User: Which surface of the target does this antibody Fv cover? The target is a carboxypeptidase regulatory-like domain-containing protein from Chitinophagia.

Target: MSIISKGIALLSMSAMLMFTACETVGGKGGNATLKVTPQHHGDNIDSCTIYIKYNVQDKPSTYDEQVKCVMENGKPVATFTNLNKGNYYVYGKGWDPGIEQEVEGGIPYTITEETTKEITVPVTETGH

Starting design: VH: QVQLQQSDAELVKPGASVKISCKASGYNFTKFKYHWAKQKPEQGLEWIGYIYLAKGTIKYNEKFKGKATLTADKSSSTAYMQLNSLTSEDSAVYFCKRDDLAHWGQGTTLTVSS VL: DIQMTQSPASLSVSVGETVTITCRASENIYNYLAWYQQKQGKSPQLLVYAASRLADGVPSRFSGSGSGTQYSLKINSLQSEDFGSYYCQHLFKLPLTFGGGTRLEIK

Predicted starting complex, target first:
Amino acid sequence: MSIISKGIALLSMSAMLMFTACETVGGKGGNATLKVTPQHHGDNIDSCTIYIKYNVQDKPSTYDEQVKCVMENGKPVATFTNLNKGNYYVYGKGWDPGIEQEVEGGIPYTITEETTKEITVPVTETGH
Amino acid sequence: QVQLQQSDAELVKPGASVKISCKASGYNFTKFKYHWAKQKPEQGLEWIGYIYLAKGTIKYNEKFKGKATLTADKSSSTAYMQLNSLTSEDSAVYFCKRDDLAHWGQGTTLTVSS
Amino acid sequence: DIQMTQSPASLSVSVGETVTITCRASENIYNYLAWYQQKQGKSPQLLVYAASRLADGVPSRFSGSGSGTQYSLKINSLQSEDFGSYYCQHLFKLPLTFGGGTRLEIK
Repeated sequence: MSIISKGIALLSMSAMLMFTACETVGGKGGNATLKVTPQHHGDNIDSCTIYIKYNVQDKPSTYDEQVKCVMENGKPVATFTNLNKGNYYVYGKGWDPGIEQEVEGGIPYTITEETTKEITVPVTETGH
Repeated sequence: QVQLQQSDAELVKPGASVKISCKASGYNFTKFKYHWAKQKPEQGLEWIGYIYLAKGTIKYNEKFKGKATLTADKSSSTAYMQLNSLTSEDSAVYFCKRDDLAHWGQGTTLTVSS
Repeated sequence: DIQMTQSPASLSVSVGETVTITCRASENIYNYLAWYQQKQGKSPQLLVYAASRLADGVPSRFSGSGSGTQYSLKINSLQSEDFGSYYCQHLFKLPLTFGGGTRLEIK
């Protein structure tokens, strides 16, 4: 068997393994957009920054990207563009004037389609 | 100090309406959301809804739409819950509380009896 | 609506024992859960928020734990003032439903 034959077989096998191993890798480079609105008990939190971490489902110690909410059609929205399909942890931190206190919270989220999706992130008091 | 003082116990007949008050003191009343909950003996607590005067929003548990009406009066720093078309199933203790979970009124006992 | 199933419904125990009360949510509530204590004839009092954070002034013998759909309140070395009823409440999305409660009685 020639060296060229062995090289082609190795590349095919590697490509097949890479496709199965890399099917859902969160991060930049895709065509998904995620719009995030923070809420405390269903009430929008206007003064909030949203953070995302790629490829995790549990609360991380650091984040890959952050976006300050801006008002869109009467609600606070942080927009993340050019995302791949994959797993993310979505976290909000802000100020709730309705309890005069900092609020925070986060949930995991999986992007399954390269479209625009809108989600909410619940936040809660940081002290009692 | 933050306090929520509810109105006194009520004894009413079926078919009537009642308006339970929750008077706030020690802080800026209009900045907070005020939740209401129902507690029947042996059935535990049920969340009714909240009113957020600063944003003019009111949210109800679907179970209580049509039964409960939430209002508030800025000038008296008082939240209200009106219960309509009373039946014996409405006999319970009703609590108001602030959105921060830690500040509850003392409860108002409603007895609906013929 | 998210259903909260609390167990046991009642429990008879002695001072000094360790008690565990559980709440199961019908779907993931991501630690958005509070525990309350209610003494007879009184309003509920916050014990734990965010599943595991102890409210100010609550004795350290109380602790909350859990994740996903399963949550617990533990009371170590039970004291006479701990008898009463306990409720969980999820705070993840509306409606903010409660567990059915646990009555803790002196044996």

Expert: It covers the H40–N44 loop, much of D96–P108 and the tail from V121 to H128. Numbering is sequential along each chain; binder residues carry VH or VL, and the rest are the target's. Every structure here, and every gain, loss or neutral effect, is computed rather than measured.

User: Does VH F32Y + VL L94N leave affinity intact?

Expert: No, predicted affinity drops sharply. In CDR-H1, the tyrosine keeps the contacts with G98 and I99 and adds a hydrogen bond to E100. VL 94 in CDR-L3 only grazes H41 either way. These contacts don't explain the loss, and neither mutation can be singled out.

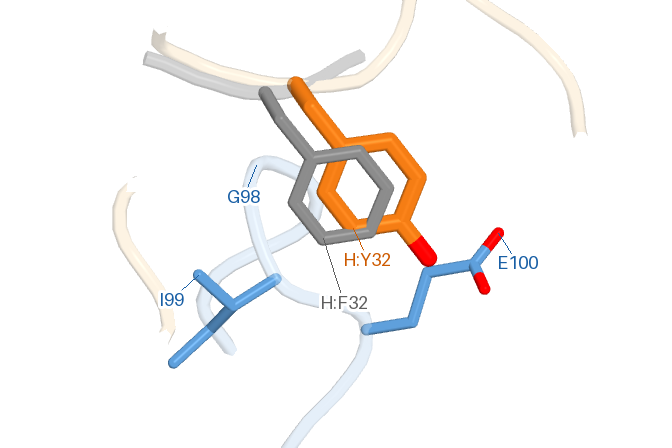
VH F32Y beside G98, I99 and E100, with the old side chain gray, the new one orange and target residues blue. These views use one predicted model apiece and draw its polar contacts as dashes; the description keeps to bonds found in a majority of the models.

User: Should VL L91R bind worse than the starting design?

Expert: No, it is predicted to bind better and becomes the running best. The CDR-L3 leucine simply rests against H41. Arginine keeps that contact, hydrogen-bonds to H41 through its backbone and forms a salt bridge with E125, suggesting that this site rewards polar partners.

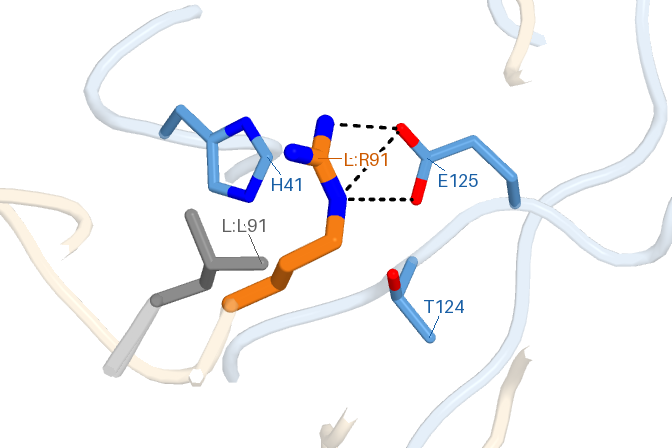
VL L91R with H41, T124 and E125.

User: Would you expect VL R91D to loosen the hold?

Expert: No, the modelled hold tightens, so aspartate is carried forward. The E125 salt bridge goes, but the side chain hydrogen-bonds to H41 and T124, while VH D99 gains bonds to H40 and H41. Since both charges help here, hydrogen-bond placement probably matters more than sign.

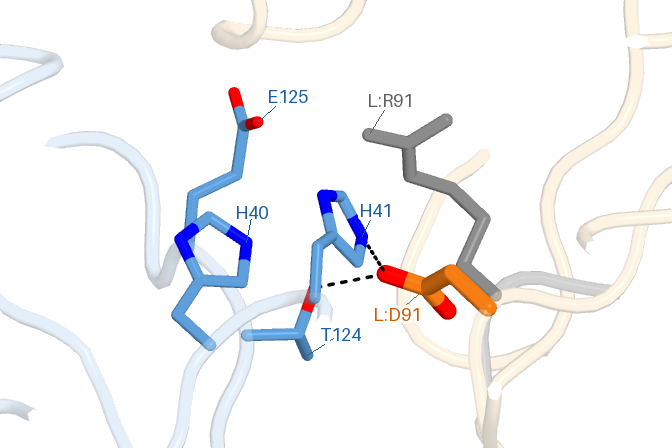
VL R91D with H40, H41, T124 and E125.

User: Is VL R53K harmful or helpful?

Expert: Neither; it is predicted to be roughly neutral, and the running best stands. In CDR-L2, lysine preserves the salt bridge to E104 and avoids arginine's closeness to the target's positive K59, without evident benefit.

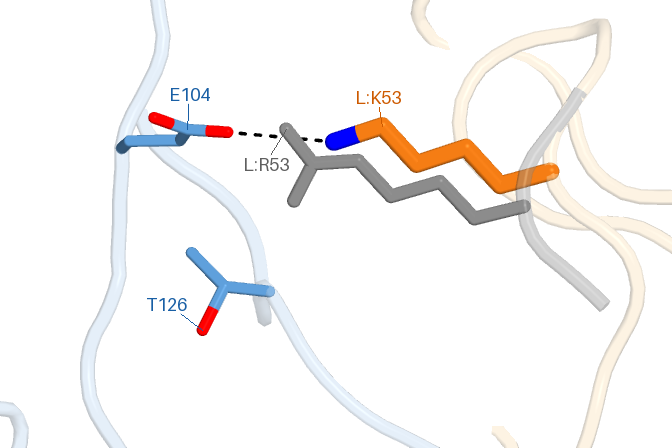
VL R53K near E104 and T126.

User: I'm worried VL Y32L might wreck binding. Should I be?

Expert: Yes, binding is predicted to worsen greatly. This CDR-L1 tyrosine lies against G105 and P122–T124 and hydrogen-bonds to the backbones of G106 and P122. Leucine touches only P122 and T124 and loses those bonds, a likely cause. VH K55 also loses its salt bridge to D43.

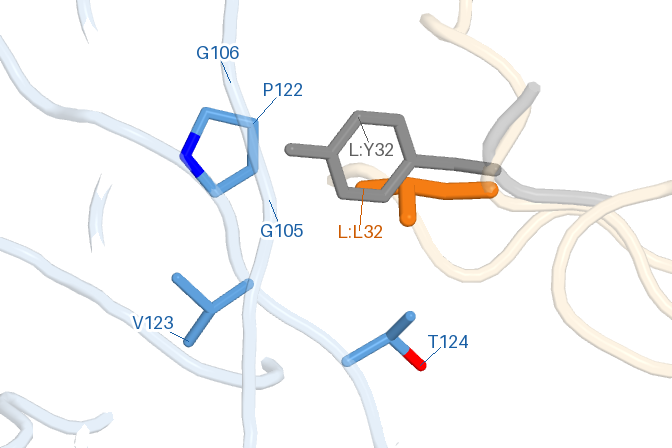
VL Y32L with G105, G106 and P122–T124.

User: Does VL S52D leave affinity intact?

Expert: Yes, computed affinity is about the same, and the mutation is set aside. Neither residue at this CDR-L2 position makes lasting contact with the target.

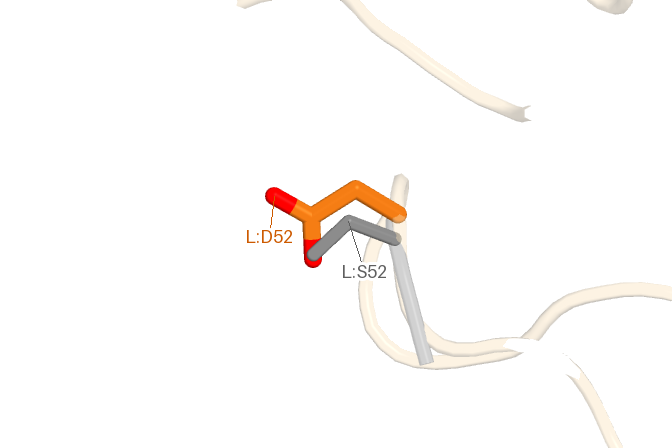
VL S52D, with no target residue near enough to draw.

User: Should VH F32L bind worse than the running best?

Expert: No, the prediction is about the same, so phenylalanine stays. Leucine gives up I99 but still meets G98 and E100, suggesting that the ring is dispensable.

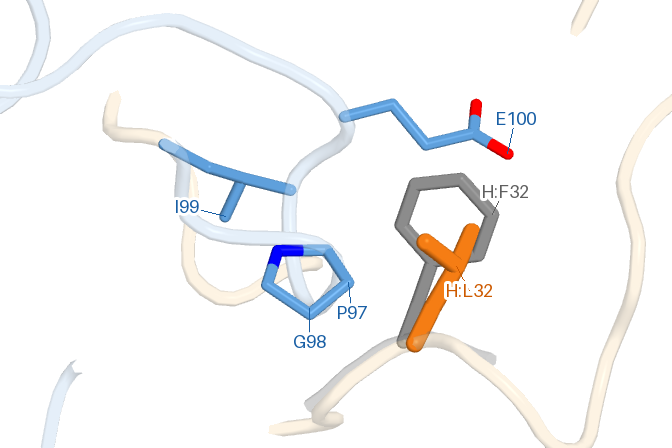
VH F32L beside P97–E100.

User: Would VH L101S loosen the hold?

Expert: No, the modelled hold is essentially unchanged, and leucine stays. Both CDR-H3 residues bond to E125 through their backbone. Serine trades packing against E125 for a further hydrogen bond, apparently an even exchange.

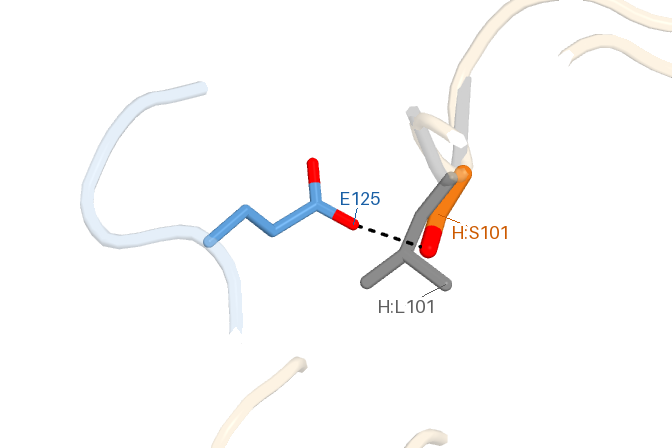
VH L101S beside E125.

User: Is VH Y52V harmful or helpful?

Expert: Neither in the predictions, so it is not adopted. The smaller CDR-H2 side chain keeps D43 but no longer reaches G98. A new backbone bond between VH K33 and G98 may compensate.

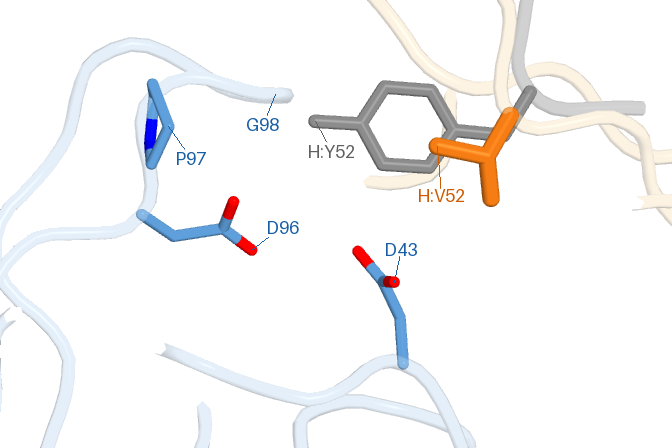
VH Y52V with D43 and D96–G98.

User: Should I worry that VH H35T + VL R53K might wreck binding?

Expert: No, the pair is predicted to enhance it and joins the running best. VH H35 in CDR-H1 only brushes H41, and threonine makes no stable contact, while VL K53 retains the E104 salt bridge. VH K33 gains hydrogen bonds to H40 and G98, and VH Y52 to G98. VH D99 loses contact with H40 and I99 but escapes the like-charged D96. Since VL R53K alone is neutral, VH H35T probably contributes indirectly, by itself or together with the lysine.

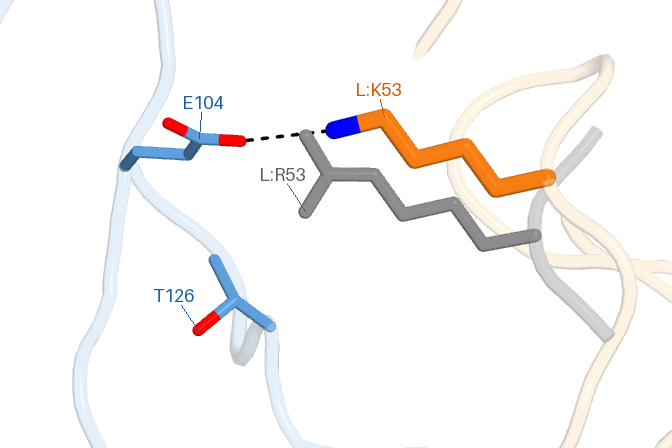
VL R53K near E104 and T126.

User: Does VH K31D + VL L94Y leave affinity intact?

Expert: No, predicted affinity drops. In CDR-H1, a salt bridge to E100 gives way to neighbouring negative charges. VL Y94 still contacts H41 and adds a bond to its backbone, but VH Y50 loses its own grip on H41. Either mutation could be responsible.

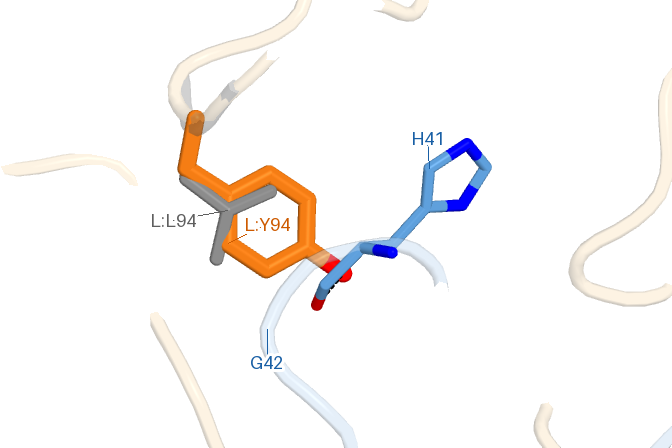
VL L94Y beside H41 and G42.

User: Should VH A102S + VL D56L bind worse than the running best?

Expert: No, it is expected to bind about equally, and neither mutation is kept. VH 102 in CDR-H3 scarcely reaches the target's tail either way. In CDR-L2, VL L56 loses packing against H128 but retains the backbone hydrogen bond, which needs no particular side chain.

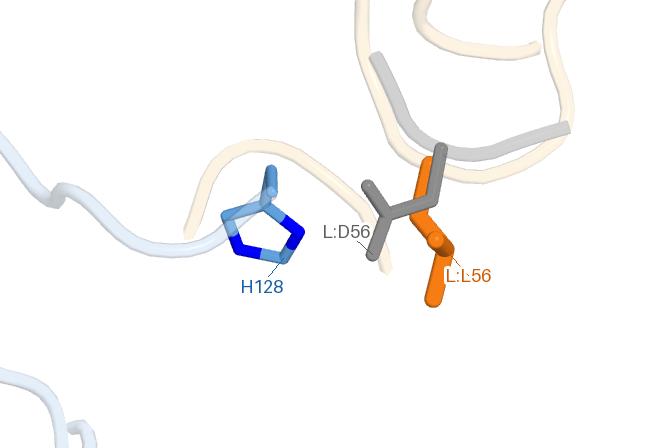
VL D56L beside H128.

User: Would you expect VL Y32V to loosen the hold?

Expert: Yes, the modelled hold loosens. Valine touches only T124, giving up the packing on G105, P122 and V123 and the bonds to G106 and P122. As with leucine, a nonpolar stand-in seems unable to replace tyrosine's reach and hydrogen bonding.

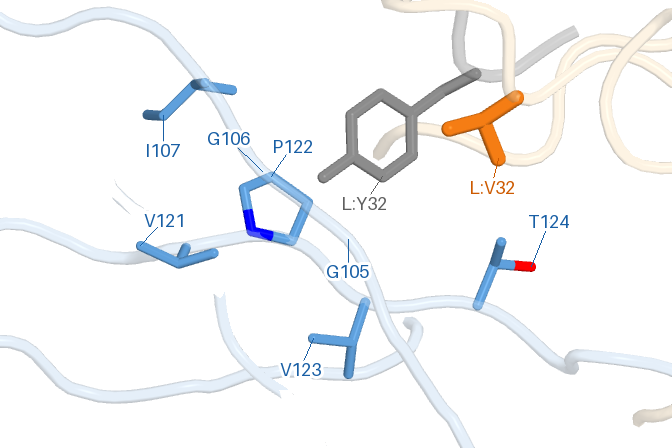
VL Y32V with G105–I107 and V121–T124.

User: Is VL L96K harmful or helpful?

Expert: Very harmful, by prediction. Both CDR-L3 residues sit against H41, but VH K33 loses its bond to H40 and VH K59 its bond to G42. The former also disappears in a neutral design, so the cost may come more from burying a charge where leucine sits.

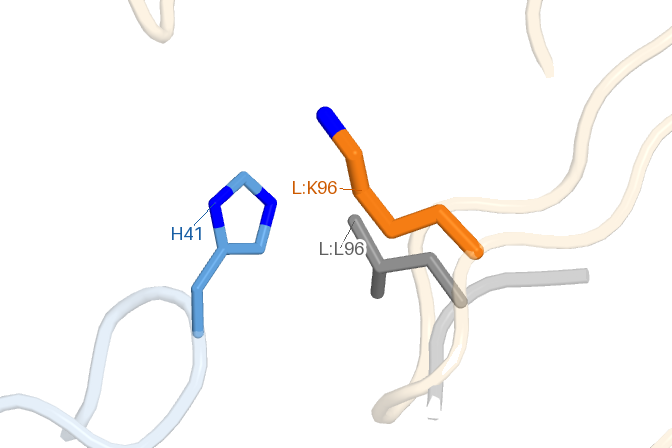
VL L96K beside H41.

User: I'm worried about VH A102E + VL F92L. Should I be?

Expert: No, predicted binding hardly moves, and the running best stands. The glutamate touches and hydrogen-bonds to H128, while the CDR-L3 leucine keeps P122 but loses I107. The effects may cancel, or both may be small.

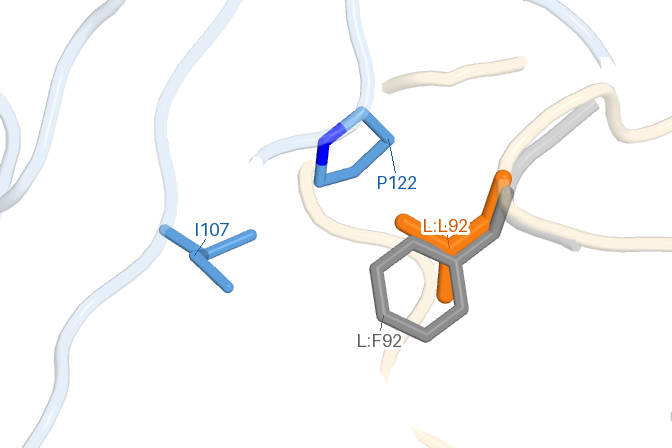
VL F92L with I107 and P122.

User: Does VL D91T leave affinity intact?

Expert: No, computed affinity drops. Threonine hardly reaches H41 and loses aspartate's bonds to H41 and T124, while VH L101 loses its bond to E125. That apparently outweighs removing a negative charge near E125.

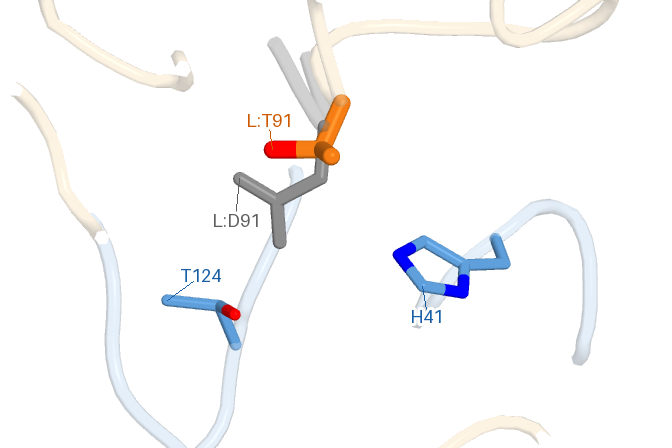
VL D91T with H41 and T124.

User: Which design is best overall?

Expert: VH H35T + VL R53K + VL L91D, which has a confidently modelled interface and is predicted to bind far better than the start.

Final design: VH: QVQLQQSDAELVKPGASVKISCKASGYNFTKFKYTWAKQKPEQGLEWIGYIYLAKGTIKYNEKFKGKATLTADKSSSTAYMQLNSLTSEDSAVYFCKRDDLAHWGQGTTLTVSS VL: DIQMTQSPASLSVSVGETVTITCRASENIYNYLAWYQQKQGKSPQLLVYAASKLADGVPSRFSGSGSGTQYSLKINSLQSEDFGSYYCQHDFKLPLTFGGGTRLEIK

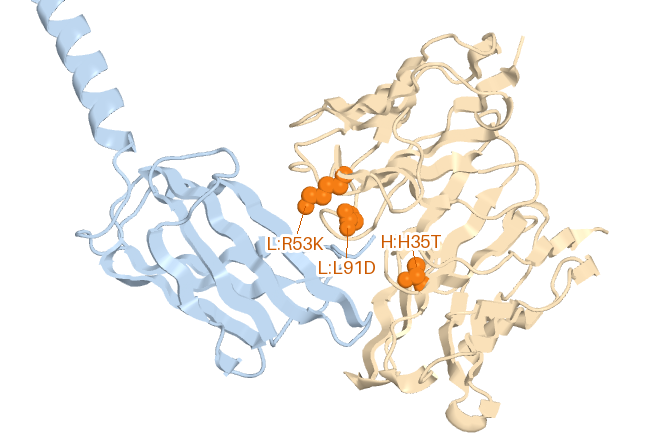
The final complex, with the target pale blue, the binder pale orange and side chains that differ from the start as orange spheres.

User: What does this target want from a binder?

Expert: The predictions favor surrounding H41 with a hydrogen-bonding aspartate at VL 91 and a nonpolar leucine at VL 96, and keeping tyrosine at VL 32 to reach the G106 and P122 backbones. They also favor threonine at VH 35, at least alongside VL K53. In the best model, positive side chains meet the target's acids: VH K31 with E100, VH K33 with D43 and D96, VH K55 with D43, and VL K53 with E104.

VH 52, VH 101 and VL 52 tolerate the substitutions tried, and VH 32 accepts leucine. The predictions argue against leucine or valine at VL 32, lysine at VL 96, threonine in place of VL D91, and the pairs VH F32Y + VL L94N and VH K31D + VL L94Y.